The target is the sporulation transcriptional regulator SpoIIID from Eubacteriales.

Target sequence: MEKHIHNRVLTICSYILETQATVRQAAGVFGISKSTVHKDLTDRLPSVNKELTCAVKLVLNYNKAECSSRGGKALRQKYIKQEA

Starting minibinder sequence: MIEIIERALEELDELLRKRGFGKLRYSVFEDEKGNLRVVFSFLAKDENGRLRRNFGRPIFSSSLELLEFEPLGKTDKEKVREVFEMLLELIKEQ

The predicted pose of the binder on its target:
């Protein structure tokens, strides 16, 4: 994985975890397609960090259904503290 | 042009560590108009002493002229603007 793609994947992940942004919102912020954001999070992020992949999935599922939000918020806060 | 911004961002990470900020992360993307869309983030303590990631999004022209800058999310706008001014100075030094 090229360095700038690796950096993009982590930056998108961090943004979604911090803000609960949707894929569409992240795509607008980063200036890339929704399919590229989705690919970054589903195909590329697992090869970087599987725990972050799980955390992002919980946030994304929360955005669709709202019933999984408690688990996603707790896991997101744990990862934010570990990045210090 | 991307390489110039990326070098400046790597140097910014070193400067932020000296100032007590956490690890810098960034994304640089060239859009179809040739504009360079940057999202950078860094960890800093909020008023409760908790680490929070702060985000800024500058957009540069293909000639590295600043077109737009926006702090993103629940971010400390003054810290983000300070960090962005450091980035601008580093870009000029490349």
């Amino acid at each position: 994985m090229e360095k700038h793609i690796h950096n993009r994947v982590l930056t998108i992940c961090s943004y979604i975890l911090e803000t609960q942004a949707t894929v569409r919102q992240a795509a607008g912020v980063f200036g890339i397609s929704k399919s590229t954001v989705h690919k970054d999070l589903t195909d590329r992020l697992p090869s970087v960090n599987k725990e972050l992949t799980c955390a992002v999935k919980l946030v994304l599922n929360y955005n669709k259904a709202e019933c999984s939000s408690r688990g996603g918020k707790a896991l997101r806060q744990k990862y934010i503290k570990q990045e210090a | 042009m991307i390489e110039i911004i990326e070098r400046a961002l790597e140097e910014l990470d070193e400067l932020l560590r000296k100032r007590g900020f956490g690890k810098l992360r960034y994304s640089v993307f060239e859009d179809e108009k040739g504009n360079l869309r940057v999202v950078f983030s860094f960890l800093a303590k909020d008023e409760n002493g908790r680490l929070r990631r702060n985000f800024g999004r500058p957009i540069f022209s293909s000639s590295l002229e600043l077109l737009e800058f926006e702090p993103l999310g629940k971010t400390d706008k003054e810290k983000v603007r300070e960090v962005f001014e450091m980035l601008l100075e580093l870009i000029k030094e490349q």

Nothing here has been assayed, and all structures and effects on binding are a model's predictions.

If the binder takes on Arg53→His, its engagement with the target will likely be impaired. In the starting design, Arg53 projects from the third strand, lies against the target's Glu18 and forms a salt bridge with its Glu83. The histidine variant cannot be placed on the target with confidence. Histidine is shorter and mostly uncharged, so it is plausibly a poor partner for these two acidic residues.

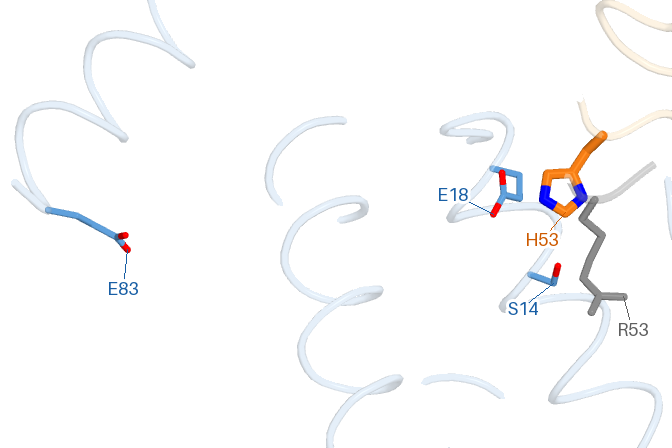
Arg53→His beside the target's Ser14, Glu18 and Glu83, with the old side chain in gray, the new one in orange and target residues in blue. The close-ups each come from a single predicted structure, whose polar contacts are dashed; the text counts only contacts that most of the models share.

With the starting design still the baseline, Arg25→Asp lowers predicted affinity. Arg25, on the first strand, rests on the target's Leu10 and also pairs with Glu83. No reliable complex emerges with aspartate, which lacks arginine's long hydrocarbon stem and would bring a negative charge toward a glutamate.

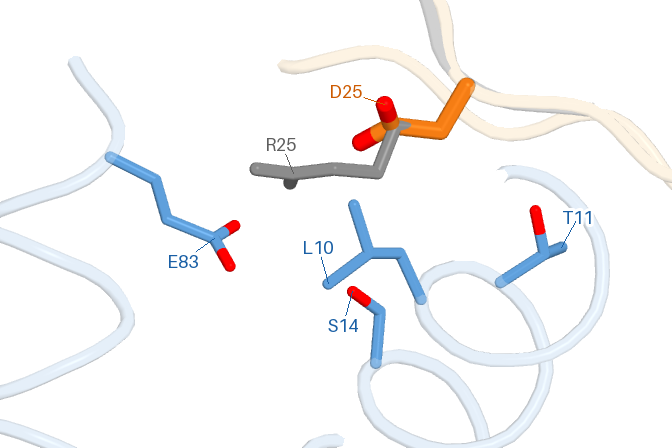
Arg25→Asp, overlaid on the earlier pose, near the target's Leu10, Thr11, Ser14 and Glu83.

The Arg57→Asp variant is set against the baseline, and its predicted binding is inferior. Arg57, on the third strand, touches the target's Val29, and the variant's placement is again uncertain. No salt bridge is at stake, but a short carboxylate is presumably less suited to lying against valine than a long, partly aliphatic side chain.

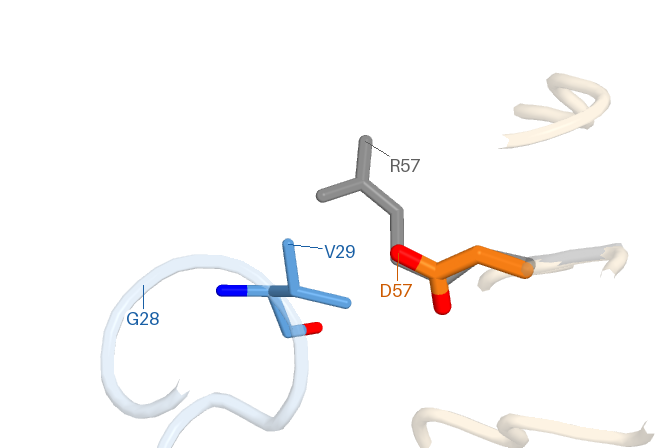
Arg57→Asp, overlaid on the earlier pose, near the target's Gly28 and Val29.

If the binder adopts Phe29→Met, its engagement will likely be greatly enhanced. Phe29, on the first strand, lies over the target's Gly31 and Ile32. Methionine keeps Ile32 and trades Gly31 for Arg8, on a target helix. A flexible, unbranched side chain may settle along the stem of that arginine more readily than a rigid ring can. This design becomes the baseline.

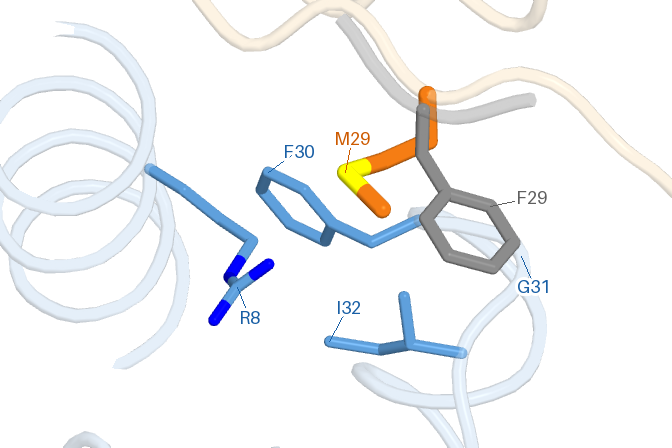
Phe29→Met with the target's Arg8, Phe30, Gly31 and Ile32.

Relative to this new baseline, Phe55→Trp lowers predicted affinity. Phe55, on the third strand, covers Ser14, Tyr15 and Glu18 on one face of the same target helix. Tryptophan retains all three, reaches Thr11 and hydrogen-bonds to Glu18, but the binder's Val39 loses its own contact with Thr11. The larger ring seems to gain its contacts at a neighbor's expense.

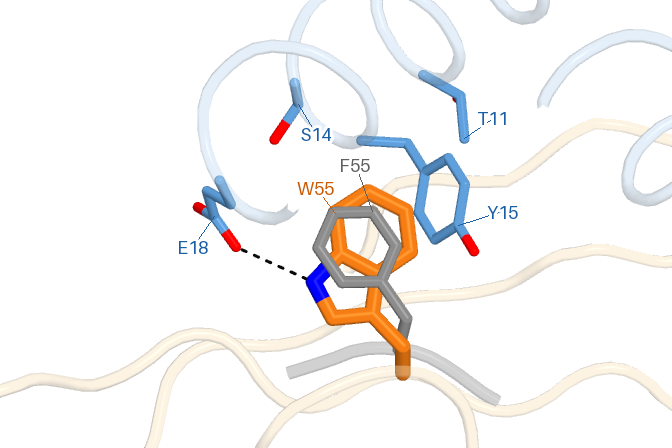
Phe55→Trp with the target's Thr11, Ser14, Tyr15 and Glu18.

The Glu6→Met variant is compared with the baseline, and its computed binding is inferior. Glu6, in the binder's first helix, only grazes the target's His4, whereas methionine packs against it. The added contact does not explain the decline, though exchanging an exposed charge for a hydrophobic group may carry a cost.

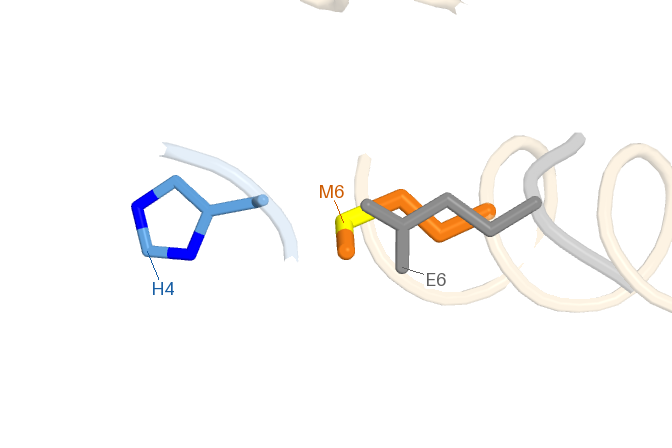
Glu6→Met beside the target's His4.

With Arg25→Ser, the binder's engagement will likely be impaired. Serine hydrogen-bonds to the target's Thr11 but gives up arginine's contacts with Leu10 and Glu83. The binder's Arg53 gains packing against Glu18 while losing its salt bridge to Glu83, and its Leu43 and Leu51 part from Glu83 and Ala84, respectively. One new hydrogen bond apparently does not make up for what the long side chain provides.

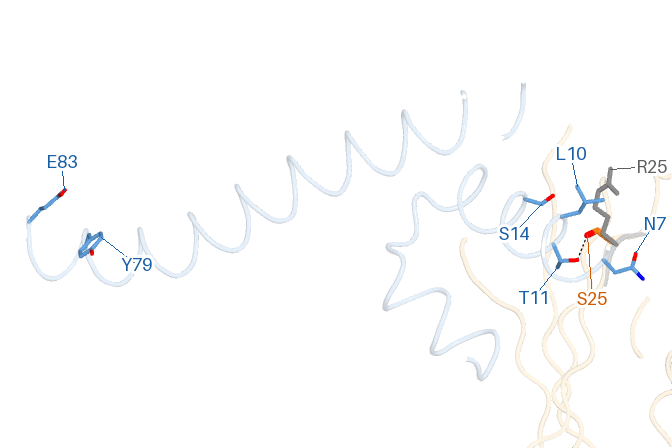
Arg25→Ser among the target's Asn7, Leu10, Thr11, Ser14, Tyr79 and Glu83.

Against the same baseline, Arg25→Met lowers predicted affinity. Methionine keeps the packing on the target's Leu10 and adds Ser14, but cannot form a salt bridge. The binder's Tyr26 gains contact with Asn7 and its Arg53 hydrogen-bonds to Ser14, while Leu43 and Leu51 again leave the target's C-terminal end. Length and hydrophobicity alone do not appear to reproduce arginine.

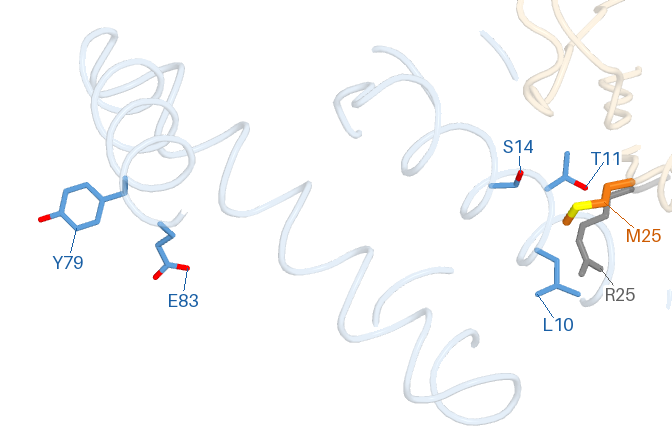
Arg25→Met among the target's Leu10, Thr11, Ser14, Tyr79 and Glu83.

The Leu51→Ser variant is set against the baseline, and its modelled binding is inferior. Leu51, on the third strand, rests on the target's terminal Ala84, whereas serine finds no lasting partner. The binder's Arg25 loses its salt bridge to Glu83, Leu43 loses its packing there, and Glu10 no longer pairs with the target's Lys3. The leucine may help steady the surrounding interface in a way that a small polar residue cannot.

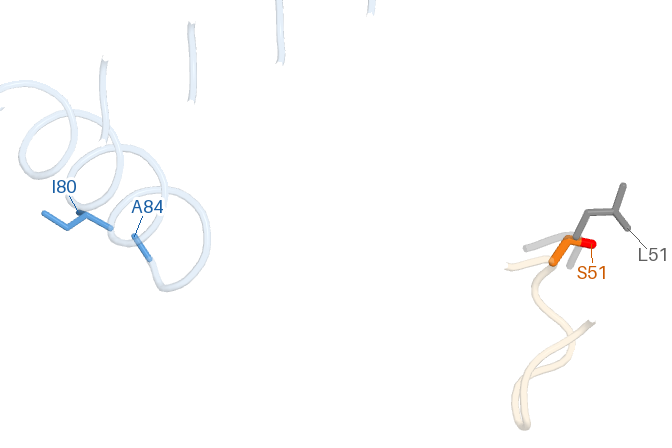
Leu51→Ser near the target's Ile80 and Ala84.

If the binder takes on Arg25→Gly, its engagement will likely be weakened. The side-chain contacts with the target's Leu10 and Glu83 give way to a marginal approach to Thr11. The binder's Tyr26 gains packing on Asn7, but Ser27 and Val39 both lose theirs on Thr11. Besides removing a side chain, glycine may loosen the strand that lines up with the target helix.

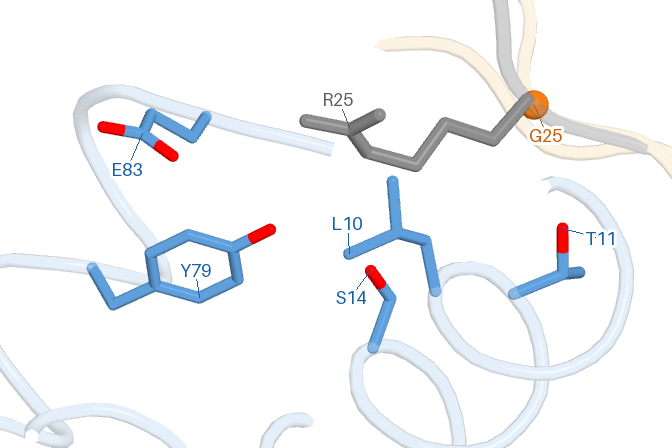
Arg25→Gly among the target's Leu10, Thr11, Ser14, Tyr79 and Glu83.

With the Met29 design still the baseline, Lys23→His lowers predicted affinity. Lys23 sits in a loop and just brushes the target's Glu83. Histidine makes no persistent contact, and the binder's Leu43 and Leu51 lose their hold on Glu83 and Ala84. A positive charge near this acidic end may help even without a defined salt bridge.

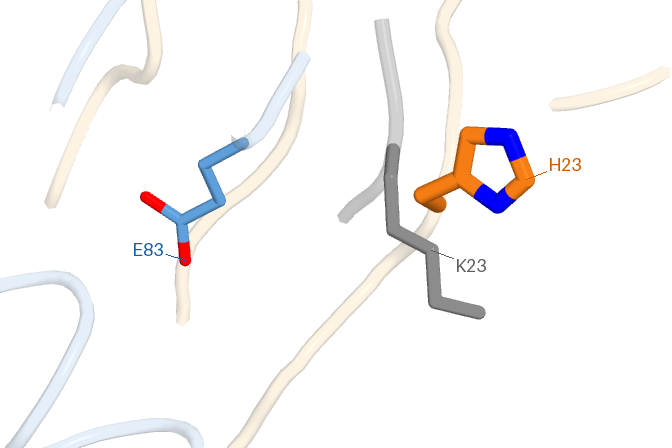
Lys23→His near the target's Glu83.

The Leu24→Met variant is weighed against the baseline, and its predicted binding is superior. Neither side chain at this loop position stays in contact with the target, so the effect is presumably indirect. The binder's Arg53 gains packing and a backbone hydrogen bond with the target's Glu18, while the Glu10 salt bridge to Lys3 and the Leu51 contact with Ala84 disappear. A small repositioning may favor the helical face over the target's chain ends. The design carrying both Met24 and Met29 becomes the baseline.

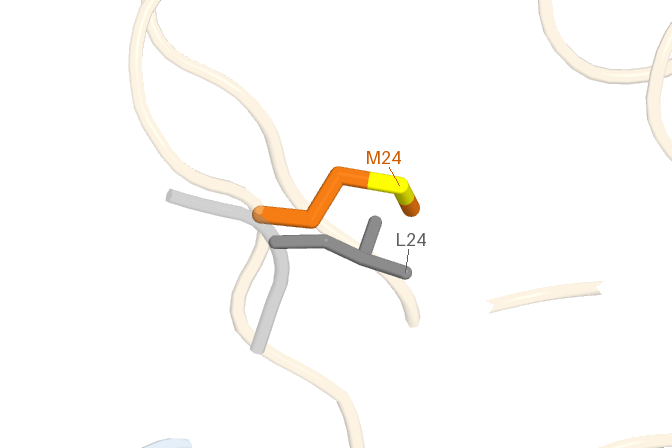
Leu24→Met, with no target residue close enough to be drawn.

If this binder takes on Glu6→Met, its engagement will likely be impaired. Glu6 now has no regular partner on the target. Methionine once more packs against His4, and the binder's Glu10 recovers its salt bridge to Lys3. Neither gain accounts for the outcome, but both backgrounds suggest that extra contact near the target's N-terminus need not help.

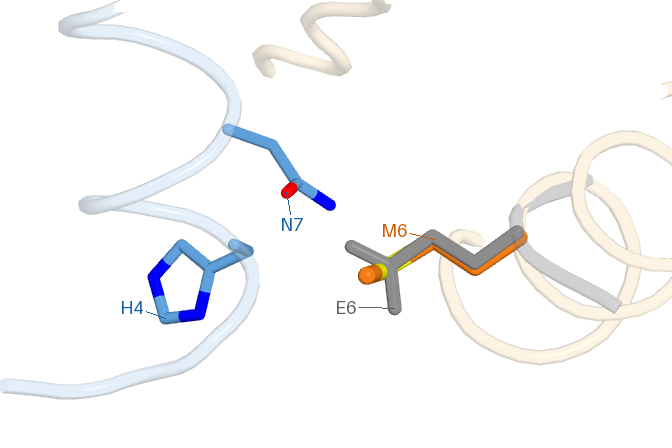
Glu6→Met near the target's His4 and Asn7, with the old binder overlaid on the new pose.

Relative to the baseline, Phe55→Val lowers predicted affinity sharply. Phenylalanine spans the target's Ser14, Tyr15 and Glu18, and with valine the model finds no dependable arrangement of the complex. Valine is hydrophobic and well suited to strands, so the likely deficit is the reach and flat surface needed to cover this stretch of helix.

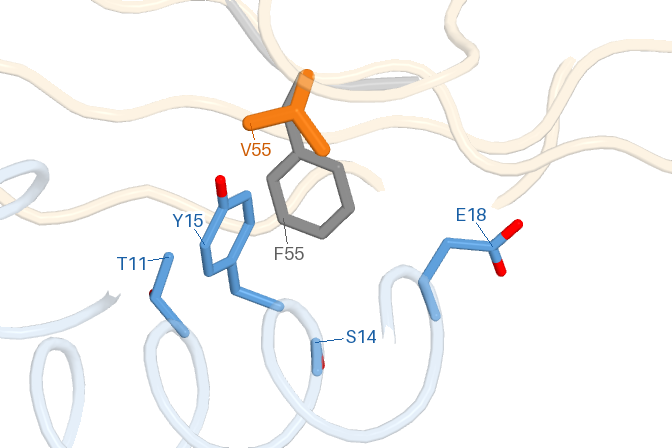
Phe55→Val, overlaid on the earlier pose, with the target's Thr11, Ser14, Tyr15 and Glu18.

The Phe55→Trp variant is set against the present baseline, and its computed binding is inferior. Tryptophan keeps the target's Ser14 and Tyr15 and adds Thr11, but this time loses Glu18. The binder's Val39 shifts from Thr11 to Val29, and Arg53 loses its backbone hydrogen bond with Glu18. With valine apparently too small and tryptophan disturbing its neighbors in both backgrounds, the site seems sized for phenylalanine.

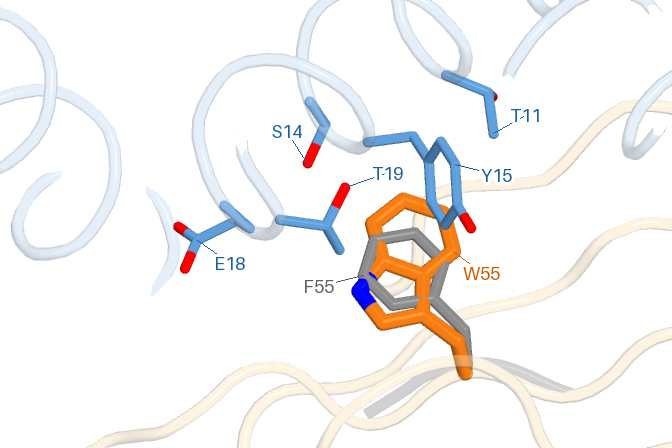
Phe55→Trp with the target's Thr11, Ser14, Tyr15, Glu18 and Thr19, the old binder overlaid on the new pose.

If the binder adopts Met29→Ser, its engagement will likely be impaired. Met29 lies along the target's Arg8, whereas serine makes only a glancing contact with Phe30. Together with the earlier comparison to phenylalanine, this suggests that the position needs both length and flexibility to fit against Arg8.

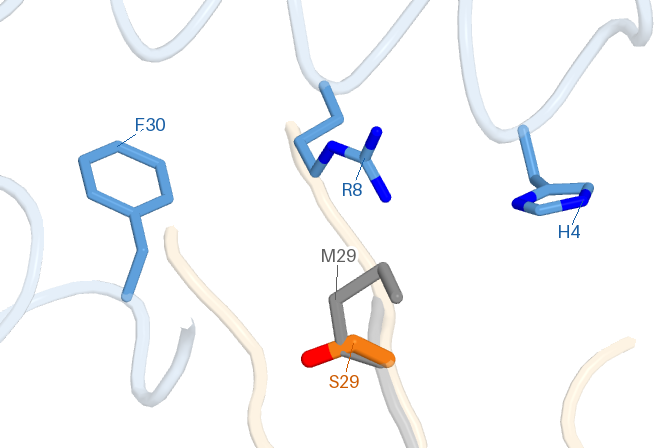
Met29→Ser near the target's His4, Arg8 and Phe30.

With the double-methionine design as the baseline, Arg25→Tyr lowers predicted affinity. Here Arg25 rests on the target's Leu10 without a salt bridge to Glu83. Tyrosine keeps Leu10 and adds Thr11 and Ser14, so lost packing is not the explanation. Nor can that salt bridge be the whole reason arginine outperforms every replacement tried. Its combination of a flexible stem and a charged tip may matter, but the contacts leave this open.

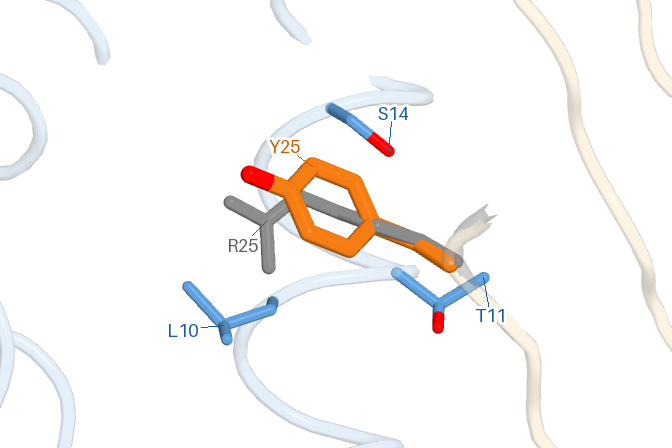
Arg25→Tyr with the target's Leu10, Thr11 and Ser14, the old binder overlaid on the new pose.

The best design overall carries Phe29→Met and Leu24→Met. It is predicted to bind far better than the starting design, and its interface is modelled with confidence.

Final sequence: MIEIIERALEELDELLRKRGFGKMRYSVMEDEKGNLRVVFSFLAKDENGRLRRNFGRPIFSSSLELLEFEPLGKTDKEKVREVFEMLLELIKEQ

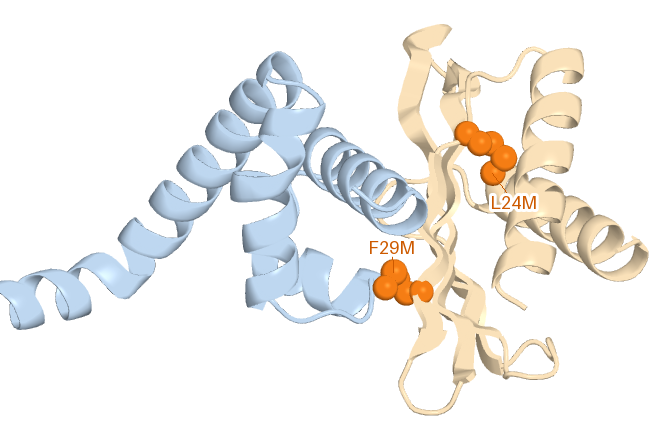
The final complex, with the target in pale blue, the binder in pale orange and the side chains that differ from the start as orange spheres.

The predictions favor a binder that lays its strands across the target's helical surface from Asn7 to Glu18 and the neighboring patch from Gly28 to Gly31. On the binder, they favor phenylalanine at position 55 over the target's Ser14, Tyr15 and Glu18, flexible methionine at 29 against Arg8, and arginine at 25 against Leu10. Methionine at 24 appears to help indirectly. Arginine is preferred to histidine at 53, beside Glu18, and to aspartate at 57.

Other binder residues complete the modelled interface, though no substitution tests them. Tyr26 makes a backbone hydrogen bond with the target's Thr11, while the compact Ser27 and Val39 fit against Thr11 and Phe30. Arg37 hydrogen-bonds to the backbone of Gly28 and Val29, Arg52 forms a salt bridge with Glu18, and Leu72 rests on Tyr15.

The predictions disfavor acidic replacements at binder positions 25 and 57, small side chains at 25, 29, 51 and 55, histidine at 23, and methionine at 6. They also disfavor adding bulk merely to touch more of the target, since tryptophan at 55 and tyrosine at 25 both reach new residues while lowering predicted affinity.